# Shaping a minibinder against a bacterial peroxiredoxin

The target, a bacterial thioredoxin-dependent peroxiredoxin: MDKVQPITCVATSDLTVNIPDTQGRNIVLYFYPKDATPGCTTEGQDFRDNHQAFVDANSVIYGVSKDDLAKHEKFKAKQEFPFELIADTEGELCEAFGVWQLKKFMGKEYMGIVRSTFVIDANGNVLKSWDKVKVKGHVDEVLAFVKTL

The starting binder, 94 residues long: GNEEYELIIKFLEKVKEEIIQFVATGGDDELRVFVEDIFLKIDSHYDKIKNGELSKEEALDLLEDMQDFFEQHYDEFPESAHLAKQVLEALKNQ

Structure prediction before any mutation:
Amino acid sequence: MDKVQPITCVATSDLTVNIPDTQGRNIVLYFYPKDATPGCTTEGQDFRDNHQAFVDANSVIYGVSKDDLAKHEKFKAKQEFPFELIADTEGELCEAFGVWQLKKFMGKEYMGIVRSTFVIDANGNVLKSWDKVKVKGHVDEVLAFVKTL
Amino acid sequence: GNEEYELIIKFLEKVKEEIIQFVATGGDDELRVFVEDIFLKIDSHYDKIKNGELSKEEALDLLEDMQDFFEQHYDEFPESAHLAKQVLEALKNQ
């Protein structure tokens, strides 16, 4: 995916979110499997702990999972995330970004979100993506990249 | 060694316990059928582990797949998700 078609999403704090951003910021869009899991909590905390640096780099962070708004509000509040979470309950955004994929476990197949991150400029260009993300060190890599913009 | 095998076996026993608890709640039919099949397959891997037929690389791959699955289904299997992470970290540090 080289360019994102404009989309409007429902997010925490009673907000709608436009992708690409209508205020001219870069969007850091990260997809994670499920609210409140150990990995998703650590990833969110890493973004939270670096939030001001992303703001200084003209970037806004959005986390995406298929959890509903009520679950997202609880997760955001508990972890004190200064960024919003997009409730992709119907999977539209996950499918558009190709992160809803077939997975295997002990020879059995199931569908799931592949942990991924996209940096999208205000024109909708995908400037960089990370696929099959391992959480350790990931946010530092994303931040280093957005600082080059 | 035997310590790695025992850690994995204890983990698999806990996973089976949580699957039994989930099935007993009468949860989502599709997920229930899936994890009932996983329950049966765990017994096959249990035998391989006891016989020393599972390499460290194979064990790590299995545990990463289990961690991923249980994170996807954290609402249903929160204990298995946490245990998978702990066991993975312990094995990587040996």

The site had two main parts. One was a target strand and turn presenting F105, M106, K108 and Y110, whose large side chains offered a greasy surface. The binder covered it with F34, I38 and I42 from helix 2 and M66 and F69 from helix 3. The other ran from target P33 to C40, with R115 nearby, and met the end of the binder's helix 3, the following loop and helix 4.

All structures and binding effects described here were computed, and none was measured in a laboratory. Each trial edited the best design so far and was compared with it.

## Trial 1: D68N, F69E, Y74F

These edits were predicted to diminish binding sharply, leaving no reliable pose. Binder D68 had formed a salt bridge with target K103, F69 had rested on target F105 and Y110, and Y74 had covered target A36 to P38. Putting a charge against aromatic rings was plausibly costly, though the edits were not separated.

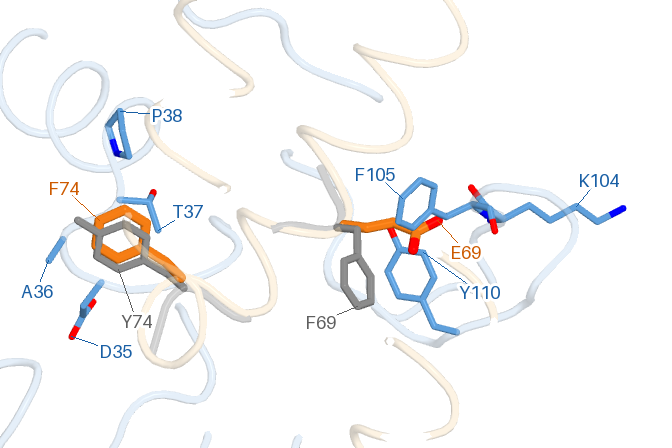
F69E and Y74F overlaid on the earlier pose near target P38, F105 and Y110, with old side chains gray, new ones orange and target residues blue. Only one of the repeated predictions is pictured each time, with dashes for its possible hydrogen bonds; the description keeps to bonds found in a majority of the models.

## Trial 2: H45K, Q72N, E76Q

Predicted binding fell steeply, and the binder could not be placed with confidence. H45 had touched target M106, while E76 had no stable partner. Q72, at the end of helix 3, had hydrogen-bonded to the backbone of target I113, which the shorter asparagine may have failed to reach.

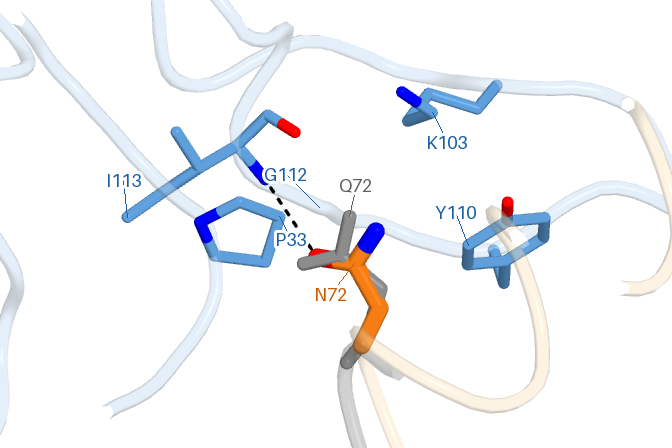
Q72N near target P33, Y110, G112 and I113.

## Trial 3: E71I, Q72M, Y74F

This trio was also predicted to diminish binding greatly, with no dependable pose. Binder E71 had paired with target R115 and hydrogen-bonded to the backbone of target G39. Isoleucine can do neither, and methionine is a poor substitute for the amide of Q72, so lost polar contacts were a likely cause.

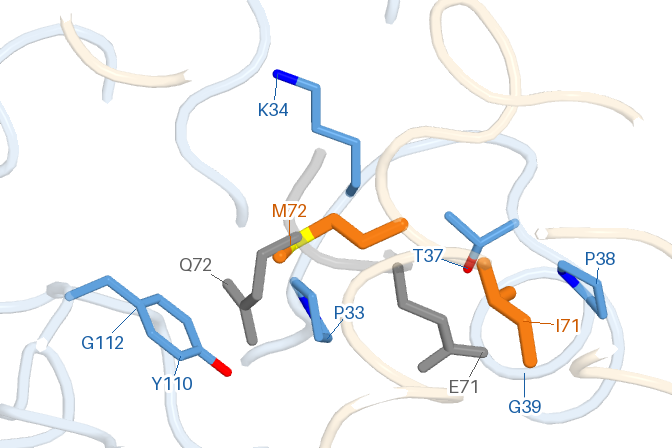
Q72M and E71I overlaid on the earlier pose near target P33, T37, G39 and Y110.

## Trial 4: D61E

D61E left predicted binding about the same and was not kept. Neither acid made a lasting target contact from this spot on helix 3.

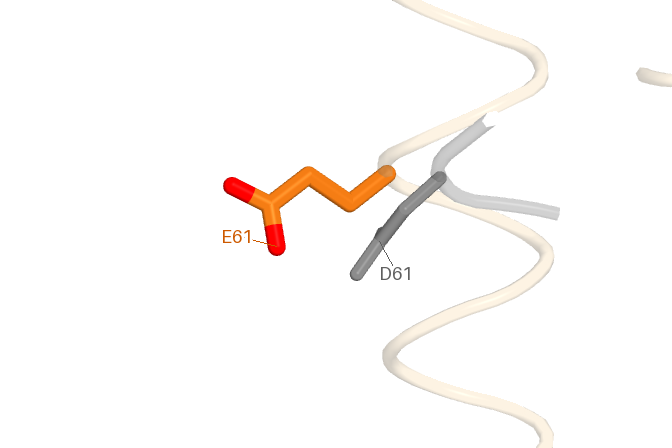
D61E, with no target residue close enough to draw.

## Trial 5: F34Y, F69Y, Q72K

The model predicted a large drop in binding and gave no trustworthy pose. Both binder phenylalanines had lain against target F105 and Y110, where added hydroxyls might have been hard to accommodate. Lysine at 72 also brought a positive charge toward target K103.

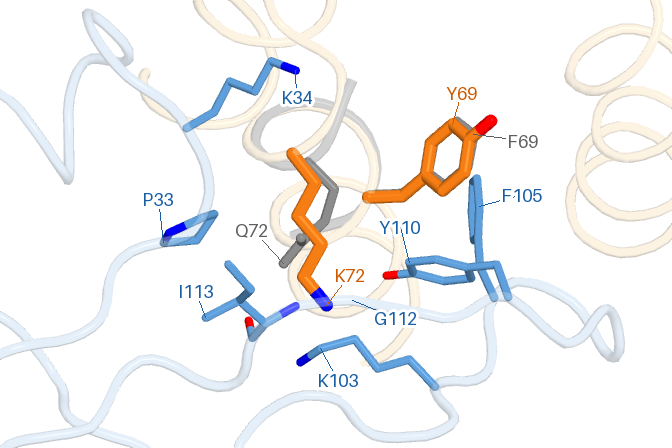
Q72K and F69Y overlaid on the earlier pose near target K103, F105 and Y110.

## Trial 6: F34N, I38F, E64V

Together these were predicted to diminish binding severely, and the pose became uncertain. On helix 2, F34 and I38 had shared target F105 and K108, whereas E64 only grazed target K134. Making one greasy residue polar and enlarging the other may have spoiled the fit.

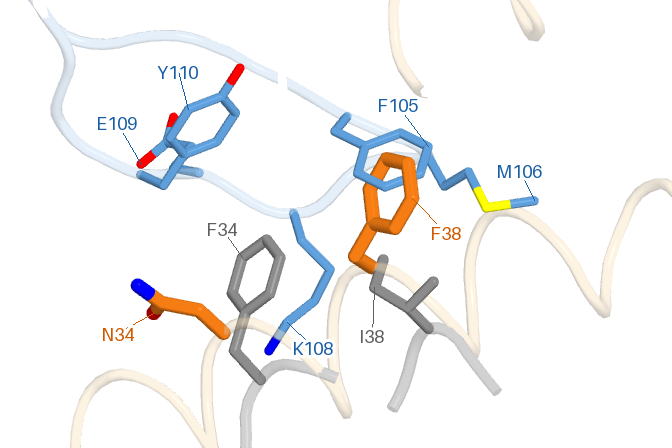
F34N and I38F overlaid on the earlier pose near target F105, M106, K108 and Y110.

## Trial 7: K92E

K92E was predicted to boost binding and was carried forward. Neither side chain at this helix 4 position contacted the target consistently, so direct contacts did not explain the gain. A negative charge may simply have suited the lysine-rich site better.

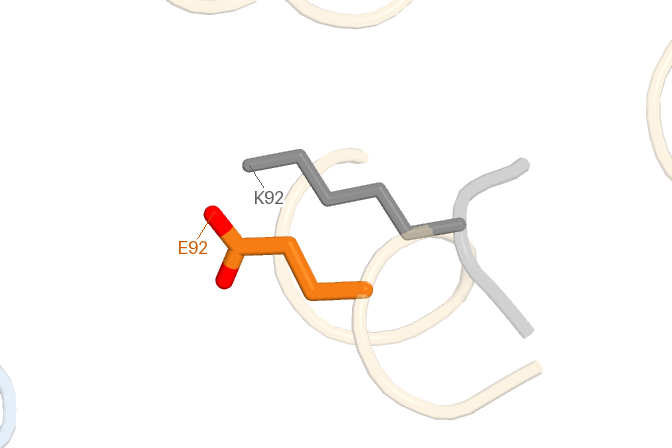
K92E, with no target residue near enough to show.

## Trial 8: E64H

Predicted binding held roughly level, so the edit was set aside. In the best design so far, E64 on helix 3 formed a salt bridge with target K134. Histidine leaned against that lysine instead, apparently an even trade.

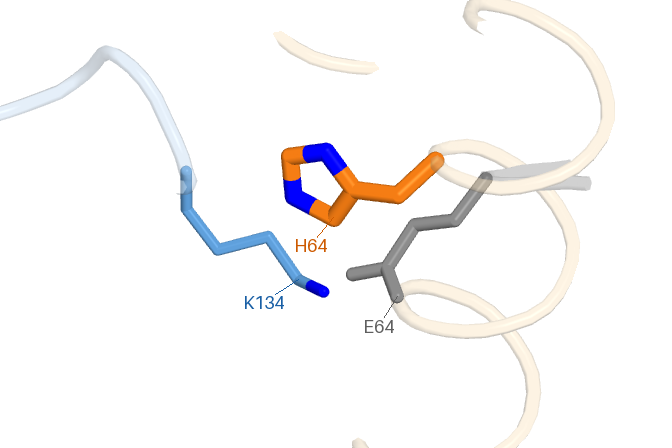
E64H beside target K134.

## Trial 9: F70Y

This edit was predicted to diminish binding. Both rings touched target F105 from helix 3, so no lost contact accounted for the result. The added hydroxyl may have been unwelcome in greasy surroundings.

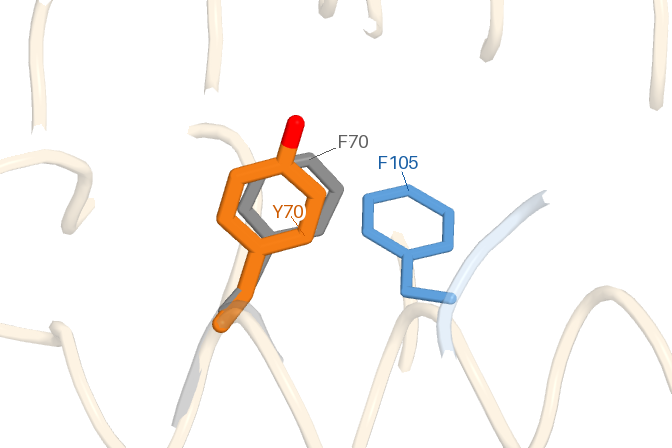
F70Y beside target F105.

## Trial 10: F34M, K41A, Q72H

The combination was predicted to diminish binding heavily, with no convincing pose. Binder F34 had contacted target K108 and Y110, K41 had lain along target M106 and K108, and Q72 had met target Y110 and G112. Trimming both helix 2 side chains may have loosened that edge, but no edit could be singled out.

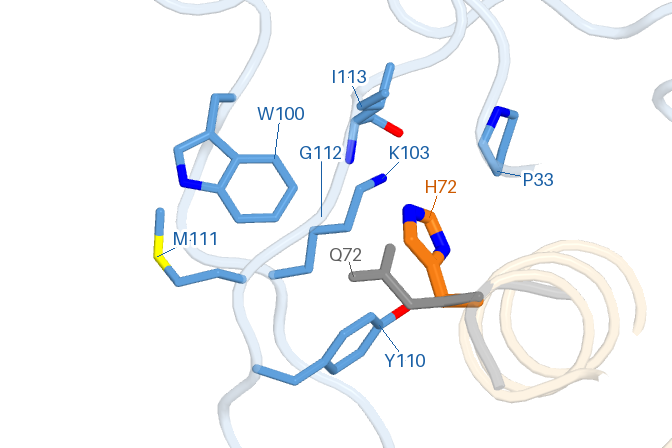
Q72H near target P33, K103, Y110 and G112.

## Trial 11: F34M

On its own, F34M was predicted to diminish binding. Methionine still reached target K108 and Y110, but the neighbors shifted. Binder L62 left target M106 and F69 lost its backbone hydrogen bond to target Y110, while K41 and D68 gained hydrogen bonds. In this design, the flat ring perhaps gave steadier support.

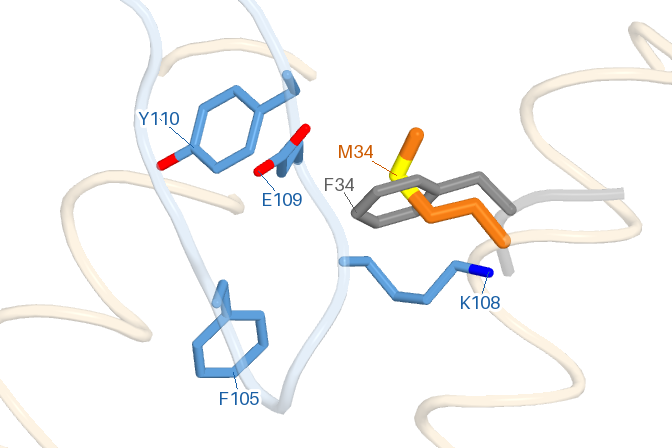
F34M near target F105, K108 and Y110.

## Trial 12: D29N, E64H, N93D

These edits were predicted to boost binding, and all were kept. Position 29 had no regular target contact, and H64 again leaned on target K134. At the end of helix 4, N93 had only brushed target K136, but D93 formed a salt bridge with it. Since E64H alone had been neutral, that charge pair was the likeliest contributor.

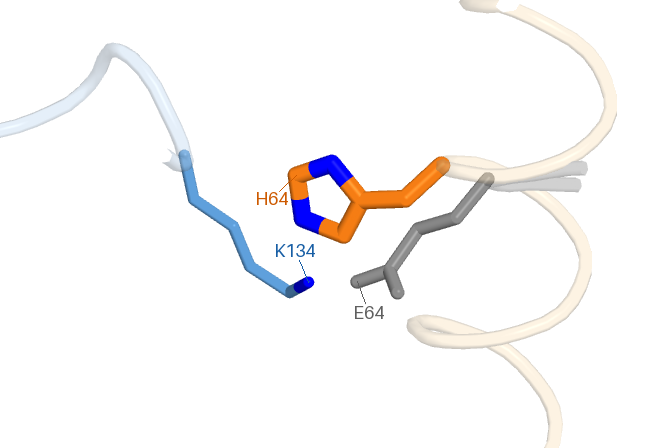
E64H next to target K134.

## Trial 13: F69W, E71D, K85Q

The prediction showed little change in binding, and the edits were dropped. Binder W69 still covered target F105 and Y110, though the backbone hydrogen bond was lost. D71 kept the salt bridge to target R115 and bonded to the backbone of target G39 and C40, while Q85 added a hydrogen bond to target T42. Preserving a large ring and an acid probably preserved the essential chemistry.

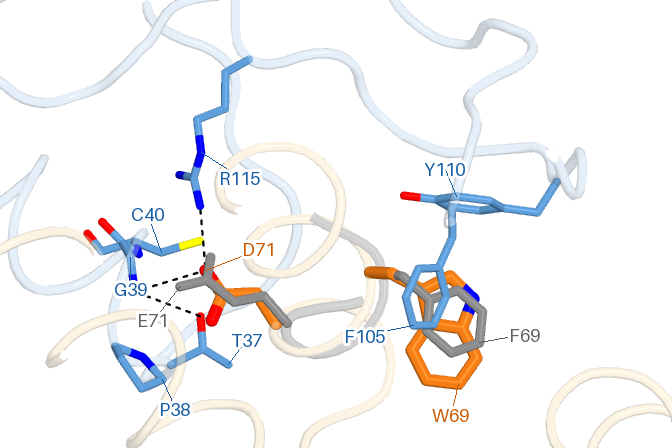
E71D and F69W near target G39, C40, F105, Y110 and R115.

## Trial 14: M66F, Q67L, Q72H

This set was predicted to boost binding and became the best design so far. Binder M66 had touched target F105, and F66 extended that contact to M106. L67 gave up a marginal contact with target G39.

Q72 had by then been bonding to the backbone of target M111. H72 bonded to that of I113 instead and nestled among target P33, K103, Y110 and G112. Either new ring may have improved the fit, and histidine at 72 was evidently workable despite trial 10.

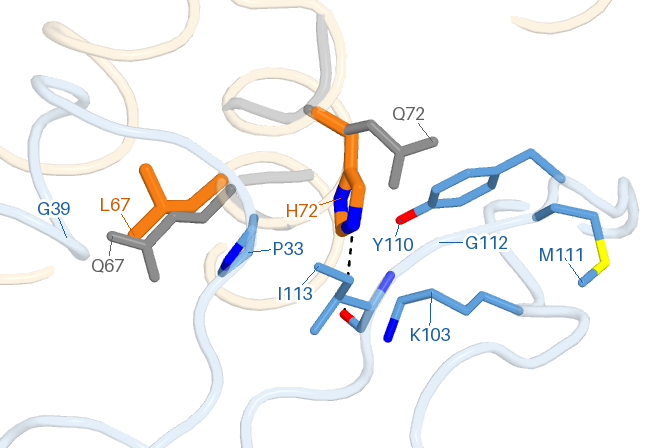
Q72H and Q67L near target P33, G39, Y110 and I113.

## Trial 15: Y5A, F34M, E89D

The three edits were predicted to boost binding and were retained. Binder positions 5 and 89 had no persistent target contact before or after. F34 had spanned target F105, K108, E109 and Y110, while M34 touched only K108. Elsewhere, binder H73 met target Y110 and D61 paired with target K134. Because F34M alone had hurt earlier, the gain may have depended on its new surroundings or its companion edits.

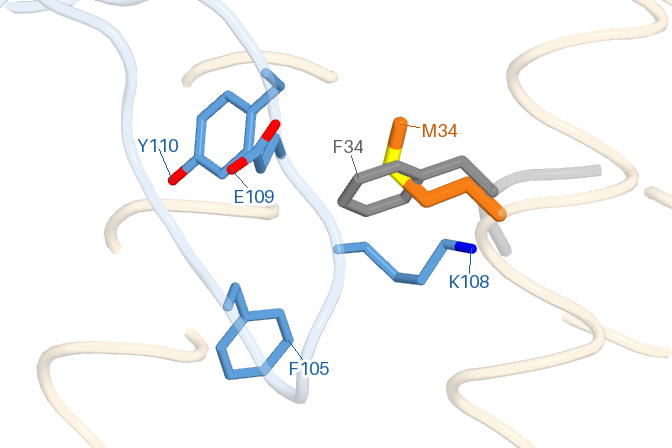
F34M near target F105, K108, E109 and Y110.

## Trial 16: D68E, F69S, D75I

A major loss of binding was predicted, with no credible pose. Binder D68 had engaged target K103 and Y110, and D75 had paired with target K34. Isoleucine removed the latter charge, while serine at 69 probably left a gap against target F105 and Y110.

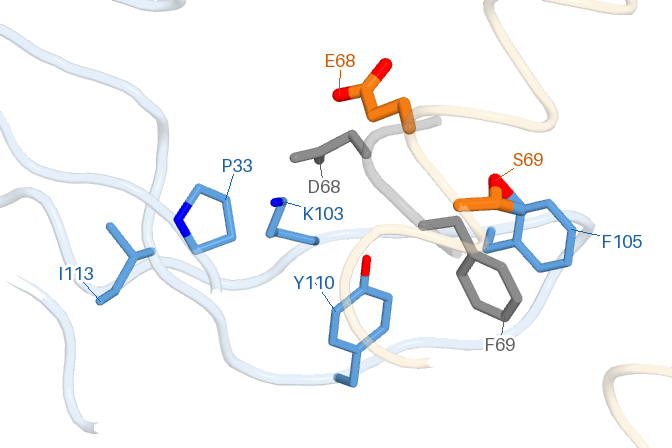
D68E and F69S near target K103, F105 and Y110.

## Trial 17: E3K, K41A, L54M

These were predicted to diminish binding. Binder positions 3 and 54 made no sustained target contact. K41 had touched target M106 and hydrogen-bonded to its backbone, but alanine kept only the touch, making the missing bond a reasonable suspect.

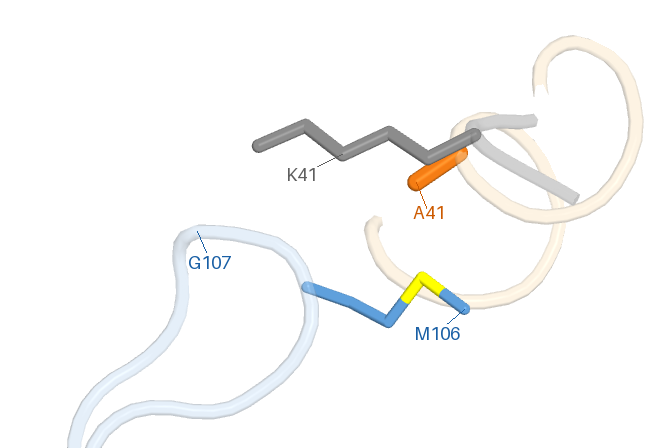
K41A beside target M106 and G107.

## Trial 18: F69L, H73F, A81Y

The edits were predicted to diminish binding markedly. Binder L69 and F73 kept the partners of the residues they replaced, and Y81 stayed on target P38 while adding a hydrogen bond to the backbone of G39. However, binder D37 lost its salt bridge to target K108, and I38 also left that lysine. A smaller residue at 69 or a bulkier one at 81 may have tilted the binder.

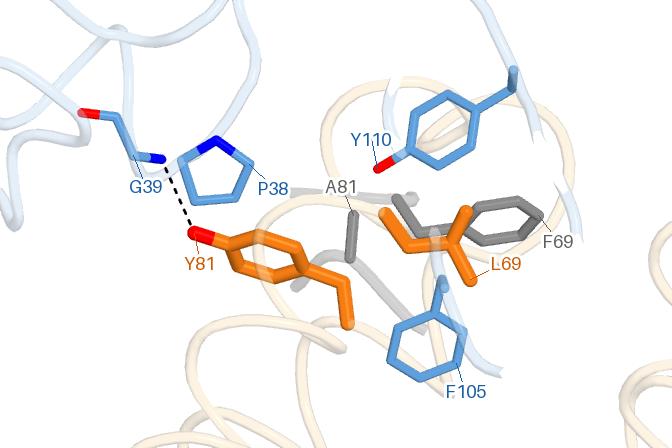
F69L and A81Y near target P38, G39, F105 and Y110.

## The final design

The best design overall came from trial 15: GNEEAELIIKFLEKVKEEIIQFVATGGDNELRVMVEDIFLKIDSHYDKIKNGELSKEEALDLLHDFLDFFEHHYDEFPESAHLAKQVLDALEDQ

It carried Y5A, D29N, F34M, E64H, M66F, Q67L, Q72H, E89D, K92E and N93D. It was predicted to bind far better than the starting design, with a confidently modelled interface.

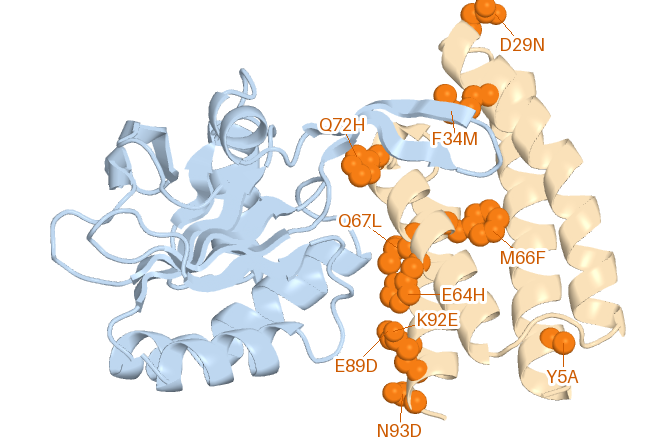
The final complex, with the target pale blue, the binder pale orange and side chains that differ from the start as orange spheres.

## What this target wants

The predictions favor greasy cover over target F105, M106 and Y110, supplied by binder I38, I42, F66 and F69. Position 69 appears to need a large nonpolar ring: tryptophan was tolerated, while glutamate, serine, leucine and tyrosine appeared only in much poorer combinations. Phenylalanine was preferred to tyrosine at 70, and the choice between phenylalanine and methionine at 34 seemed to depend on context.

They also favor polar side chains that reach the target's backbone: an acid at binder 71 for target G39, C40 and R115, histidine or glutamine at 72 for target I113, and lysine at 41 for target M106. Around the rim, binder acids D37, D61, D68, D75 and D93 matched target K108, K134, K103, K34 and K136 respectively, and glutamate was better than lysine at binder 92.

The changes to avoid, by these predictions, are shrinking 69, making 71 or 72 greasy, trimming 41 and removing acids that pair with target K103 or K34. Most of these warnings rest on grouped edits, so they are less certain than the single-edit results.